Target, the acyl carrier protein from Spirosoma: MQTVYTHLRYFLTRTFTLKSADIAPGEQLQRDLGLNEWEFLEVVVYLETLFGLTLPDDTLVPVLTVEQLCSLIVSHKPGGIVPLPLMNSRVAA

Starting nanobody, numbered sequentially along the chain, as is the target: QVQLVESGGGSVQAGGSLRLSCVASGDTSGIYVLGWFRQAPGKEREGVAALFISRGTTYYADSVKGRFTVSLDNAKNTVYLQMNSLKPEDTALYYCAALDFLTGGGGPTGSYDYWGQGTQVTVSA

Backbone model:
Amino acid sequence: MQTVYTHLRYFLTRTFTLKSADIAPGEQLQRDLGLNEWEFLEVVVYLETLFGLTLPDDTLVPVLTVEQLCSLIVSHKPGGIVPLPLMNSRVAA
Amino acid sequence: QVQLVESGGGSVQAGGSLRLSCVASGDTSGIYVLGWFRQAPGKEREGVAALFISRGTTYYADSVKGRFTVSLDNAKNTVYLQMNSLKPEDTALYYCAALDFLTGGGGPTGSYDYWGQGTQVTVSA
Repeated sequence: MQTVYTHLRYFLTRTFTLKSADIAPGEQLQRDLGLNEWEFLEVVVYLETLFGLTLPDDTLVPVLTVEQLCSLIVSHKPGGIVPLPLMNSRVAA
Repeated sequence: QVQLVESGGGSVQAGGSLRLSCVASGDTSGIYVLGWFRQAPGKEREGVAALFISRGTTYYADSVKGRFTVSLDNAKNTVYLQMNSLKPEDTALYYCAALDFLTGGGGPTGSYDYWGQGTQVTVSA
């Protein structure tokens, strides 16, 4: 199942005005899709939050492709648990 | 819905310090990135600093690295921007912004989901 890939494409098209047809598995997130380092980290933490995991820092190399990021998420994914939000927050009066 | 309110702006001499605060209210349980942005007159809005909550890490624009520090007080739902060694080029309207995972995985194209009203920082030579 390409569940991670589906979420990644959805986030990229909504957040960065990328066209779905331009988001191919072999495209590098930074070089080919044009994300700067800040934007790249936004993509990473979106997926980490969604799947309840944190990727090791040494796996987050600038040359990562779309499919390589998906593979990292799949290999670190906890089984079937929907992640809870990380921010400890309350409604202010 | 989330509301962000900045405070702590003001006027300071070059070399001085200010601490900005951003209080988040509403349903903040889905916020996964908190960012500080700034816009000087006649310029495009630019990113200054971000807190990537899932990782517990921060990122800074090169122009402020080593001088600015972002932090979060979870108990108060408040993110801070400590600004040291201020320069006249830091003069801008500073905004707090957030990405909210629960709004469908991000905001509209090219924008964060929530923005504050901004707080003015003026640094005189």

All structures and effects on binding described here were computed, and none has been tested by experiment.

## Mutant 1: Y112V

Tyr112 in the nanobody's CDR3 hydrogen-bonded to the target's Trp38 and Glu42 and lay against Glu42. Y112V underperformed the starting design in silico by a wide margin. The complex could not be modeled reliably, probably because valine is too short to fill the site and has no side-chain group for hydrogen bonding.

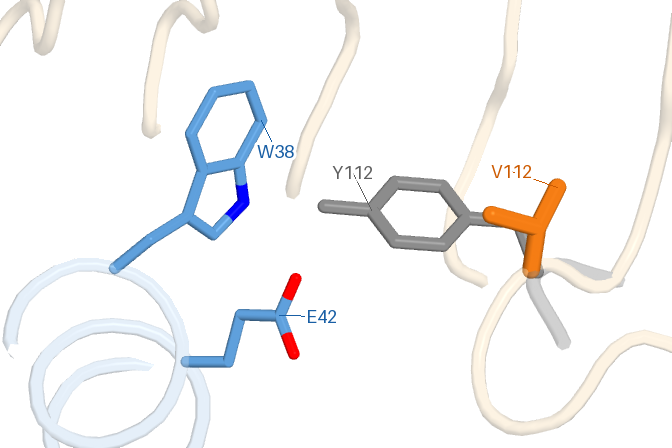
Y112V laid onto the earlier pose, with the old side chain in gray, the new one in orange and target Trp38 and Glu42 in blue. Dashes in these pictures mark polar contacts in a single prediction; the text goes by what most predictions agree on, which may be fewer bonds.

## Mutant 2: L99K

Leu99 in CDR3 also rested against the target's Glu42. L99K performed on par with the starting design in silico and was not kept. Lysine preserved the contact but formed no salt bridge, so its positive charge apparently went unused.

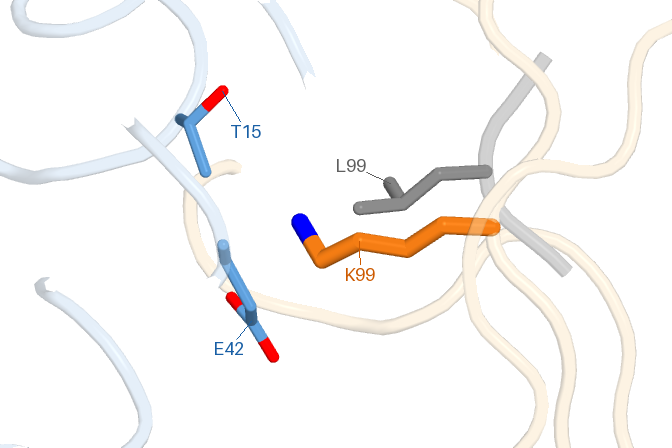
L99K with target Thr15 and Glu42.

## Mutant 3: G104Q

The backbone of CDR3 Gly104 hydrogen-bonded to the target's Arg14. In silico, G104Q made no appreciable difference and was dropped. Glutamine only grazed target Tyr10, while the backbone of nanobody Gly107 picked up a bond to Arg14. The glycine-rich loop seemed able to trade one partner for another.

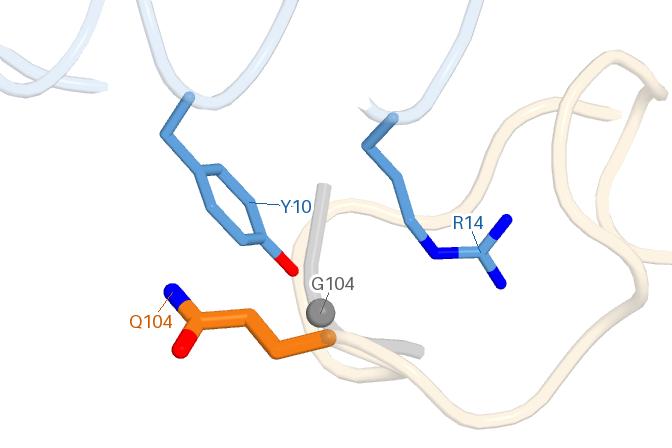
G104Q with target Tyr10 and Arg14.

## Mutant 4: I31V and Y112F

I31V shortened a CDR1 side chain that touched the target's Met87, and Y112F removed the hydroxyl from the tyrosine bonded to target Trp38 and Glu42. The mutant severely underperformed the starting design in silico. No dependable binding mode emerged. Loss of the hydroxyl was a plausible cause, although the two substitutions were not separated.

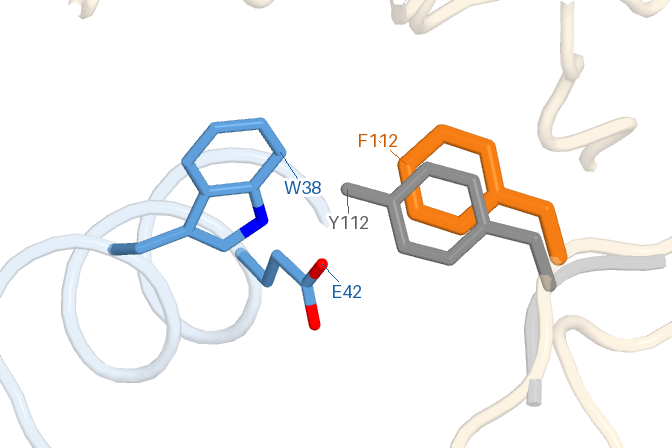
Y112F with target Trp38 and Glu42.

## Mutant 5: T28V and S29A

In CDR1, Thr28 brushed the target's Met87 and Ser29 sat against its Pro85. Removing both hydroxyls with T28V and S29A left in silico performance about level, and the starting design remained the current lead. Neither new residue held a lasting contact, suggesting that these touches near the target's C-terminus contributed little.

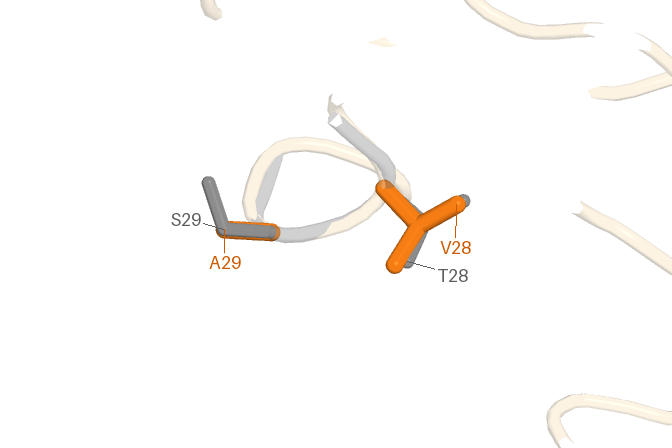
T28V and S29A, with the old binder laid onto the new pose and no target residue close enough to draw.

## Mutant 6: G105T

Gly105 in CDR3 made only a glancing contact with the target's Arg14. G105T roughly matched the current lead in silico and was set aside. The backbone of Thr105 hydrogen-bonded to Arg14, which may have added little because neighboring glycines already engaged that residue.

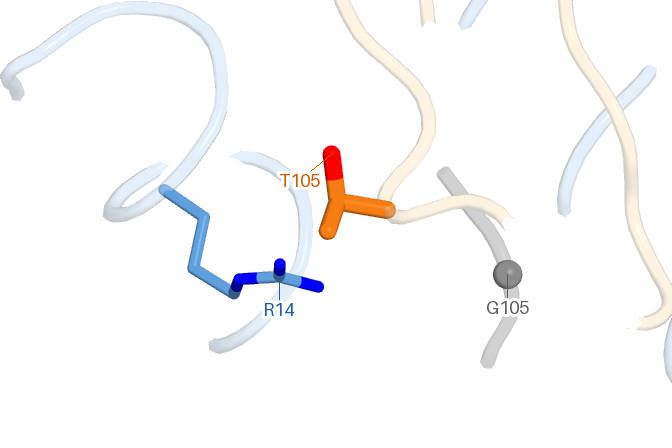
G105T with target Arg14, the old binder laid onto the new pose.

## Mutant 7: T109S

CDR3 Thr109 hydrogen-bonded to the backbone of the target's Arg14 and leaned on its Thr17. T109S neither outperformed nor underperformed in silico, and threonine stayed. Serine merely skimmed target Thr13, Arg14, Thr15 and Thr17, so the firmer threonine contacts appeared dispensable.

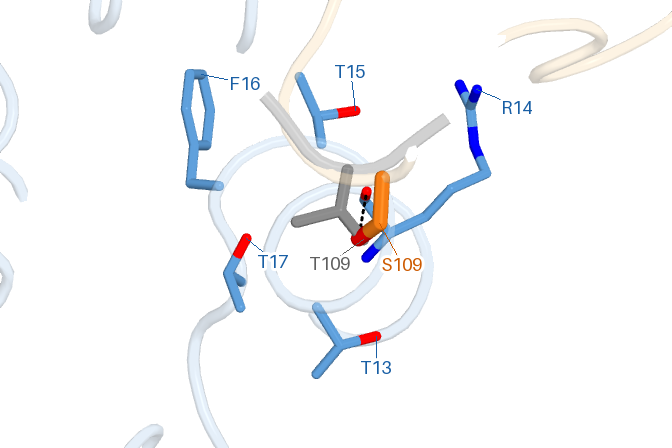
T109S with target Thr13 through Thr17.

## Mutant 8: G106W and Y112F

G106W put a bulky ring on a CDR3 residue whose backbone bonded to the target's Arg14. It was paired with Y112F, at the tyrosine bonded to target Trp38 and Glu42. In silico, the pair drastically underperformed the current lead. The nanobody could not be placed with any certainty. Tryptophan may have crowded the loop, but Y112F was shared with mutant 4, adding to the suspicion that the hydroxyl mattered.

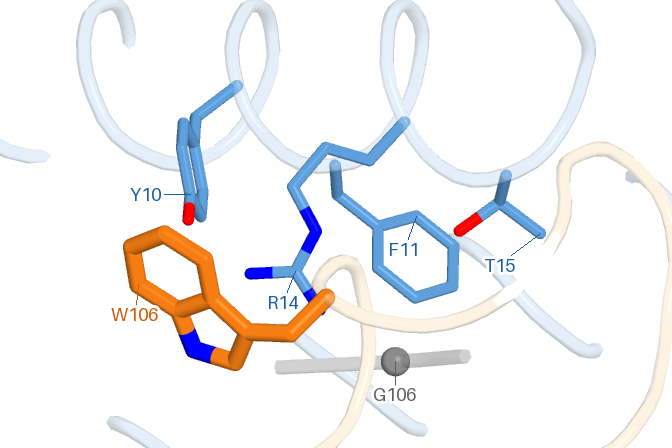
G106W laid onto the earlier pose, with target Tyr10, Phe11, Arg14 and Thr15.

## Mutant 9: I31V and L99R

I31V trimmed the CDR1 residue touching the target's Met87, while L99R replaced the CDR3 leucine beside its Glu42. This mutant outperformed the starting design in silico and became the current lead.

Val31 retained the Met87 contact. Arg99 lay along Glu42 and formed a salt bridge with it, although a backbone bond between nanobody Gly110 and target Thr15 was lost. The bridge was the likelier source of the gain, but neither substitution was tried alone. Arginine's broad guanidinium group may have met the carboxylate in a geometry that lysine had not achieved.

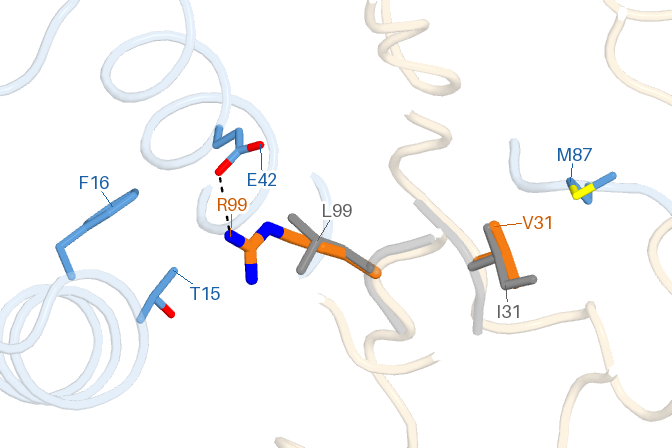
L99R and I31V with target Thr15, Phe16, Glu42 and Met87.

## Mutant 10: V31I and R99S

V31I restored isoleucine at the contact with target Met87, and R99S replaced the arginine bridged to target Glu42. The combination underperformed the current lead in silico and was discarded.

Neither residue stayed in touch with the target, and the nanobody moved. Its Gly106 and Gly107 backbones bonded to Glu42 and its Pro108 met Trp38, while contacts with target Thr49, Leu86 and Met87 were lost. Serine is short and uncharged, and the new bonds apparently did not make up for the missing bridge.

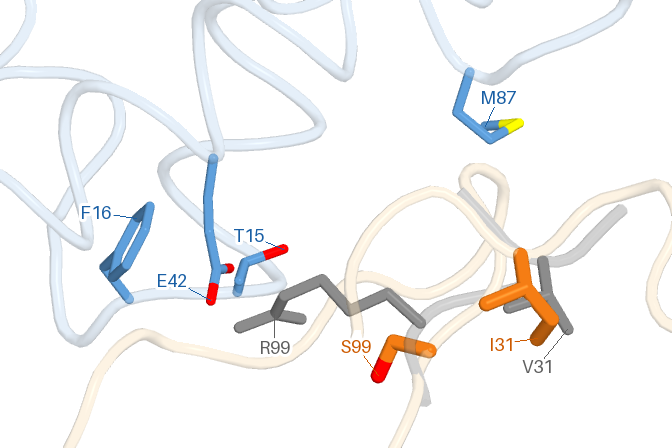
R99S and V31I with target Thr15, Phe16, Glu42 and Met87.

## Mutant 11: Y32Q and R99Y

Tyr32 in CDR1 covered Val45, Tyr46 and Thr49 on a target helix, and CDR3 Arg99 paired with Glu42 on the same helix. With Y32Q and R99Y, the nanobody underperformed in silico, leaving the current lead in place.

Gln32 only brushed Val45 and Thr49, and Tyr99 found no consistent partner. The nanobody settled differently, losing contacts with target Arg14, Leu86 and Met87. Giving up either the aromatic surface or the charge pair could explain the decline.

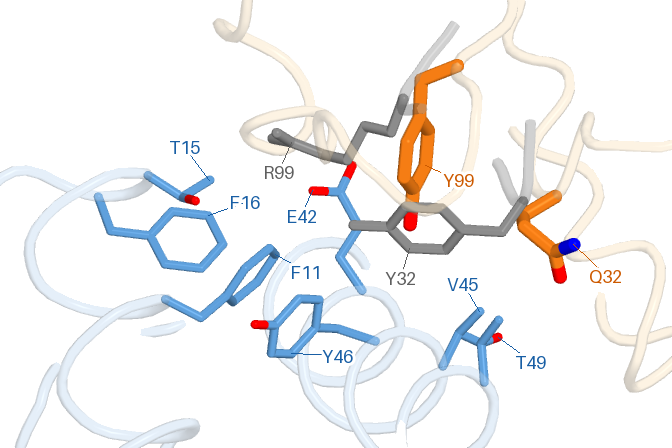
Y32Q and R99Y with target residues including Glu42, Val45, Tyr46 and Thr49.

## Mutant 12: S29M

In the current lead, CDR1 Ser29 lightly touched the target's Leu86 and Met87. S29M gave much the same result in silico and was not adopted. Methionine reached target Ser89 and Arg90, and nanobody Phe52 gained a contact with Trp38. As in mutant 5, contacts between position 29 and the target's tail seemed to count for little.

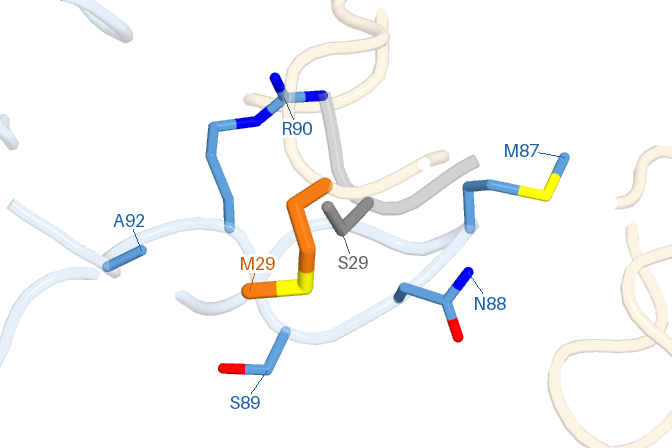
S29M with target Met87, Asn88, Ser89, Arg90 and Ala92.

## Mutant 13: Y32K and V33K

Y32K and V33K placed adjacent lysines in CDR1, where Tyr32 had covered target Val45, Tyr46 and Thr49 and Val33 had grazed Glu42 and Val45. The mutant underperformed the current lead in silico and went no further.

Lys33 formed a salt bridge with Glu42, but Lys32 kept only Val45 and Thr49. The repositioned nanobody gained contacts with target Trp38, Leu41 and Glu42, while losing its packing against Glu48, Leu86 and Met87. A new charge pair apparently could not offset the lost ring and altered fit.

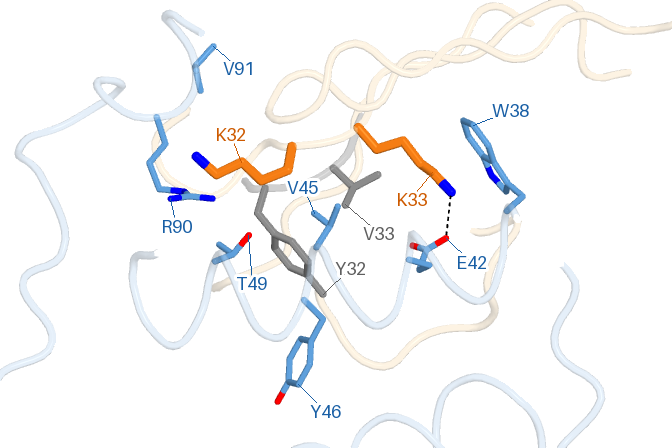
Y32K and V33K with target residues including Trp38, Glu42, Val45, Tyr46 and Thr49.

## Mutant 14: I53V and R99H

I53V shortened a CDR2 residue nestled against the target's Leu86 and Met87, and R99H replaced the arginine paired with its Glu42. In silico the two together underperformed, so the current lead stood. Val53 scarcely reached Met87, and His99 only skimmed Thr15 and Glu42. Histidine is shorter than arginine and mostly neutral, making the lost bridge a likely contributor.

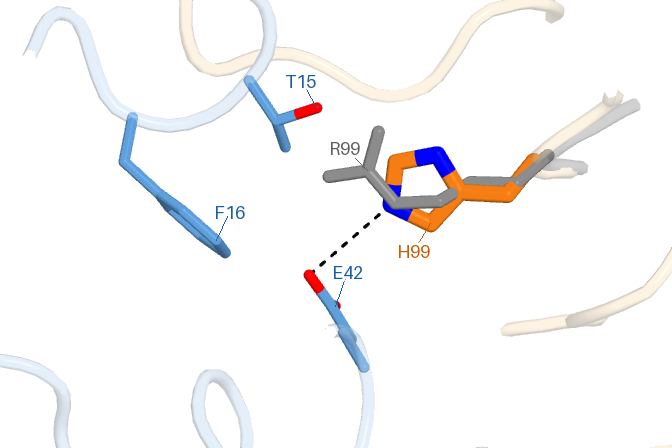
R99H with target Thr15, Phe16 and Glu42.

## Mutant 15: Y112R

Y112R brought a positive charge to the CDR3 position where tyrosine bonded to the target's Trp38 and Glu42. It underperformed the current lead heavily in silico. The modeled complex was again unreliable. Together with the valine and phenylalanine mutants, this suggested that the site needed a rigid ring bearing a hydroxyl, for which charge was no substitute.

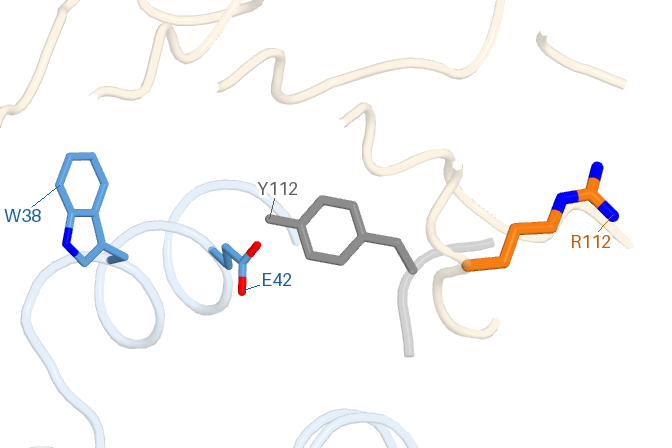
Y112R with target Trp38 and Glu42.

## Mutant 16: R99E and F101S

R99E reversed the charge facing the target's Glu42. F101S removed a CDR3 ring that lay against target Tyr46, Thr49 and Leu50. The result was a mutant that greatly underperformed the current lead in silico. No credible placement was found. Repulsion between the glutamates and loss of hydrophobic packing were both plausible causes.

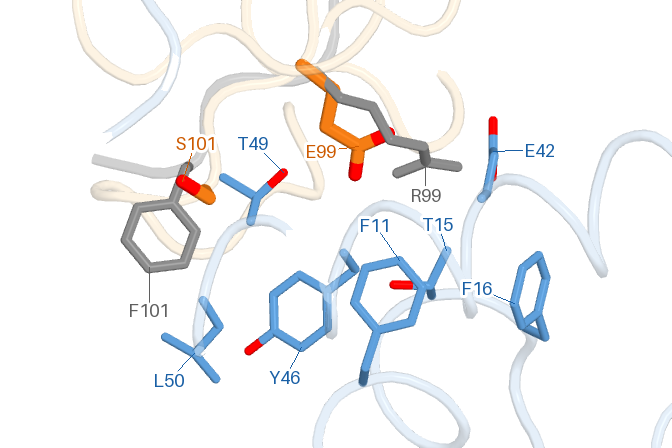
R99E and F101S with target residues including Glu42, Tyr46, Thr49 and Leu50.

## Mutant 17: F101L

F101L exchanged the CDR3 ring on the target's Tyr46, Thr49 and Leu50 for a smaller aliphatic side chain. It outperformed the current lead in silico and took its place. Leucine touched the same residues, so the contacts alone did not explain the gain. It may have fitted the helix surface more comfortably while remaining hydrophobic.

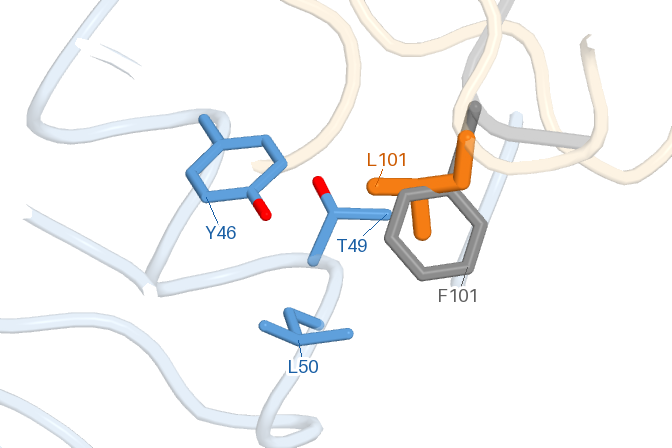
F101L with target Tyr46, Thr49 and Leu50.

## Mutant 18: L51F and I53Y

L51F and I53Y introduced aromatic residues into CDR2. Leu51 had no persistent target contact, and Ile53 now rested on the target's Pro85. The pair outperformed the current lead in silico, and both substitutions were kept. Neither ring maintained contact with the target, leaving the gain unexplained, though an indirect effect on the loop's shape was possible.

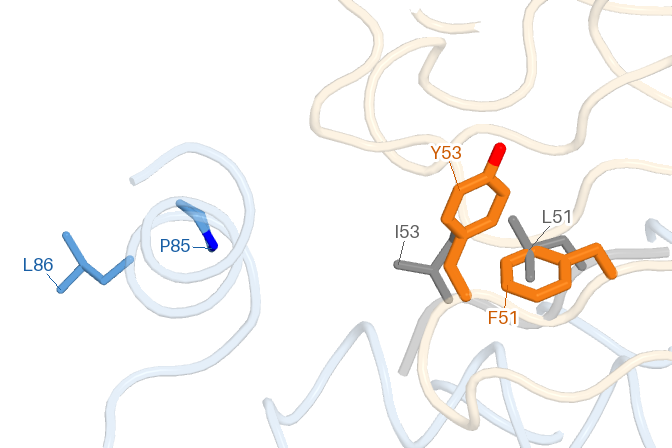
L51F and I53Y with target Pro85 and Leu86.

## Final design and target preferences

Mutant 18 was the best design overall, carrying I31V, L51F, I53Y, L99R and F101L. It far outperformed the starting nanobody in silico, and its interface was predicted with confidence.

Final sequence: QVQLVESGGGSVQAGGSLRLSCVASGDTSGVYVLGWFRQAPGKEREGVAAFFYSRGTTYYADSVKGRFTVSLDNAKNTVYLQMNSLKPEDTALYYCAARDLLTGGGGPTGSYDYWGQGTQVTVSA

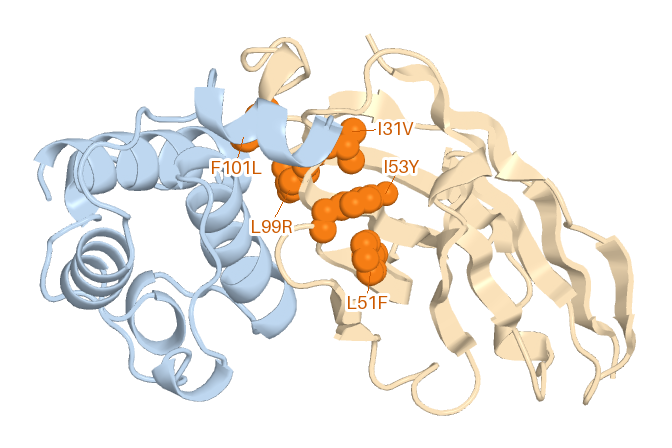
The final complex, with the target in pale blue, the nanobody in pale orange and side chains that differ from the start as orange spheres.

The predictions favored a binder centered on the target helix running from Glu37 to Leu50. Around target Glu42, they favored tyrosine at nanobody position 112, also hydrogen-bonded to Trp38, and arginine at 99 for a salt bridge. Farther along, they favored hydrophobic cover: Tyr32 over target Phe11, Val45, Tyr46 and Thr49, and leucine rather than phenylalanine at 101, against Tyr46 and Thr49.

Other parts of the modeled interface were never varied. Nanobody Phe37, Ala50, Phe52 and Tyr59 together covered target Trp38, Leu41 and their neighbors. Nanobody Ser54 hydrogen-bonded to target Glu48, and Arg55 formed salt bridges with Glu48 and Asp57, fitting a polar and a basic side chain to that acidic patch.

Changes at nanobody positions 28, 29, 104, 105 and 109 made little predicted difference, and the final design had no firm contact with the target's tail. The predictions argued most strongly against replacing Tyr112. They also disfavored mutants that gave up Arg99 or Tyr32, especially the one combining an acidic residue at 99 with serine at 101, although those substitutions were always made in pairs.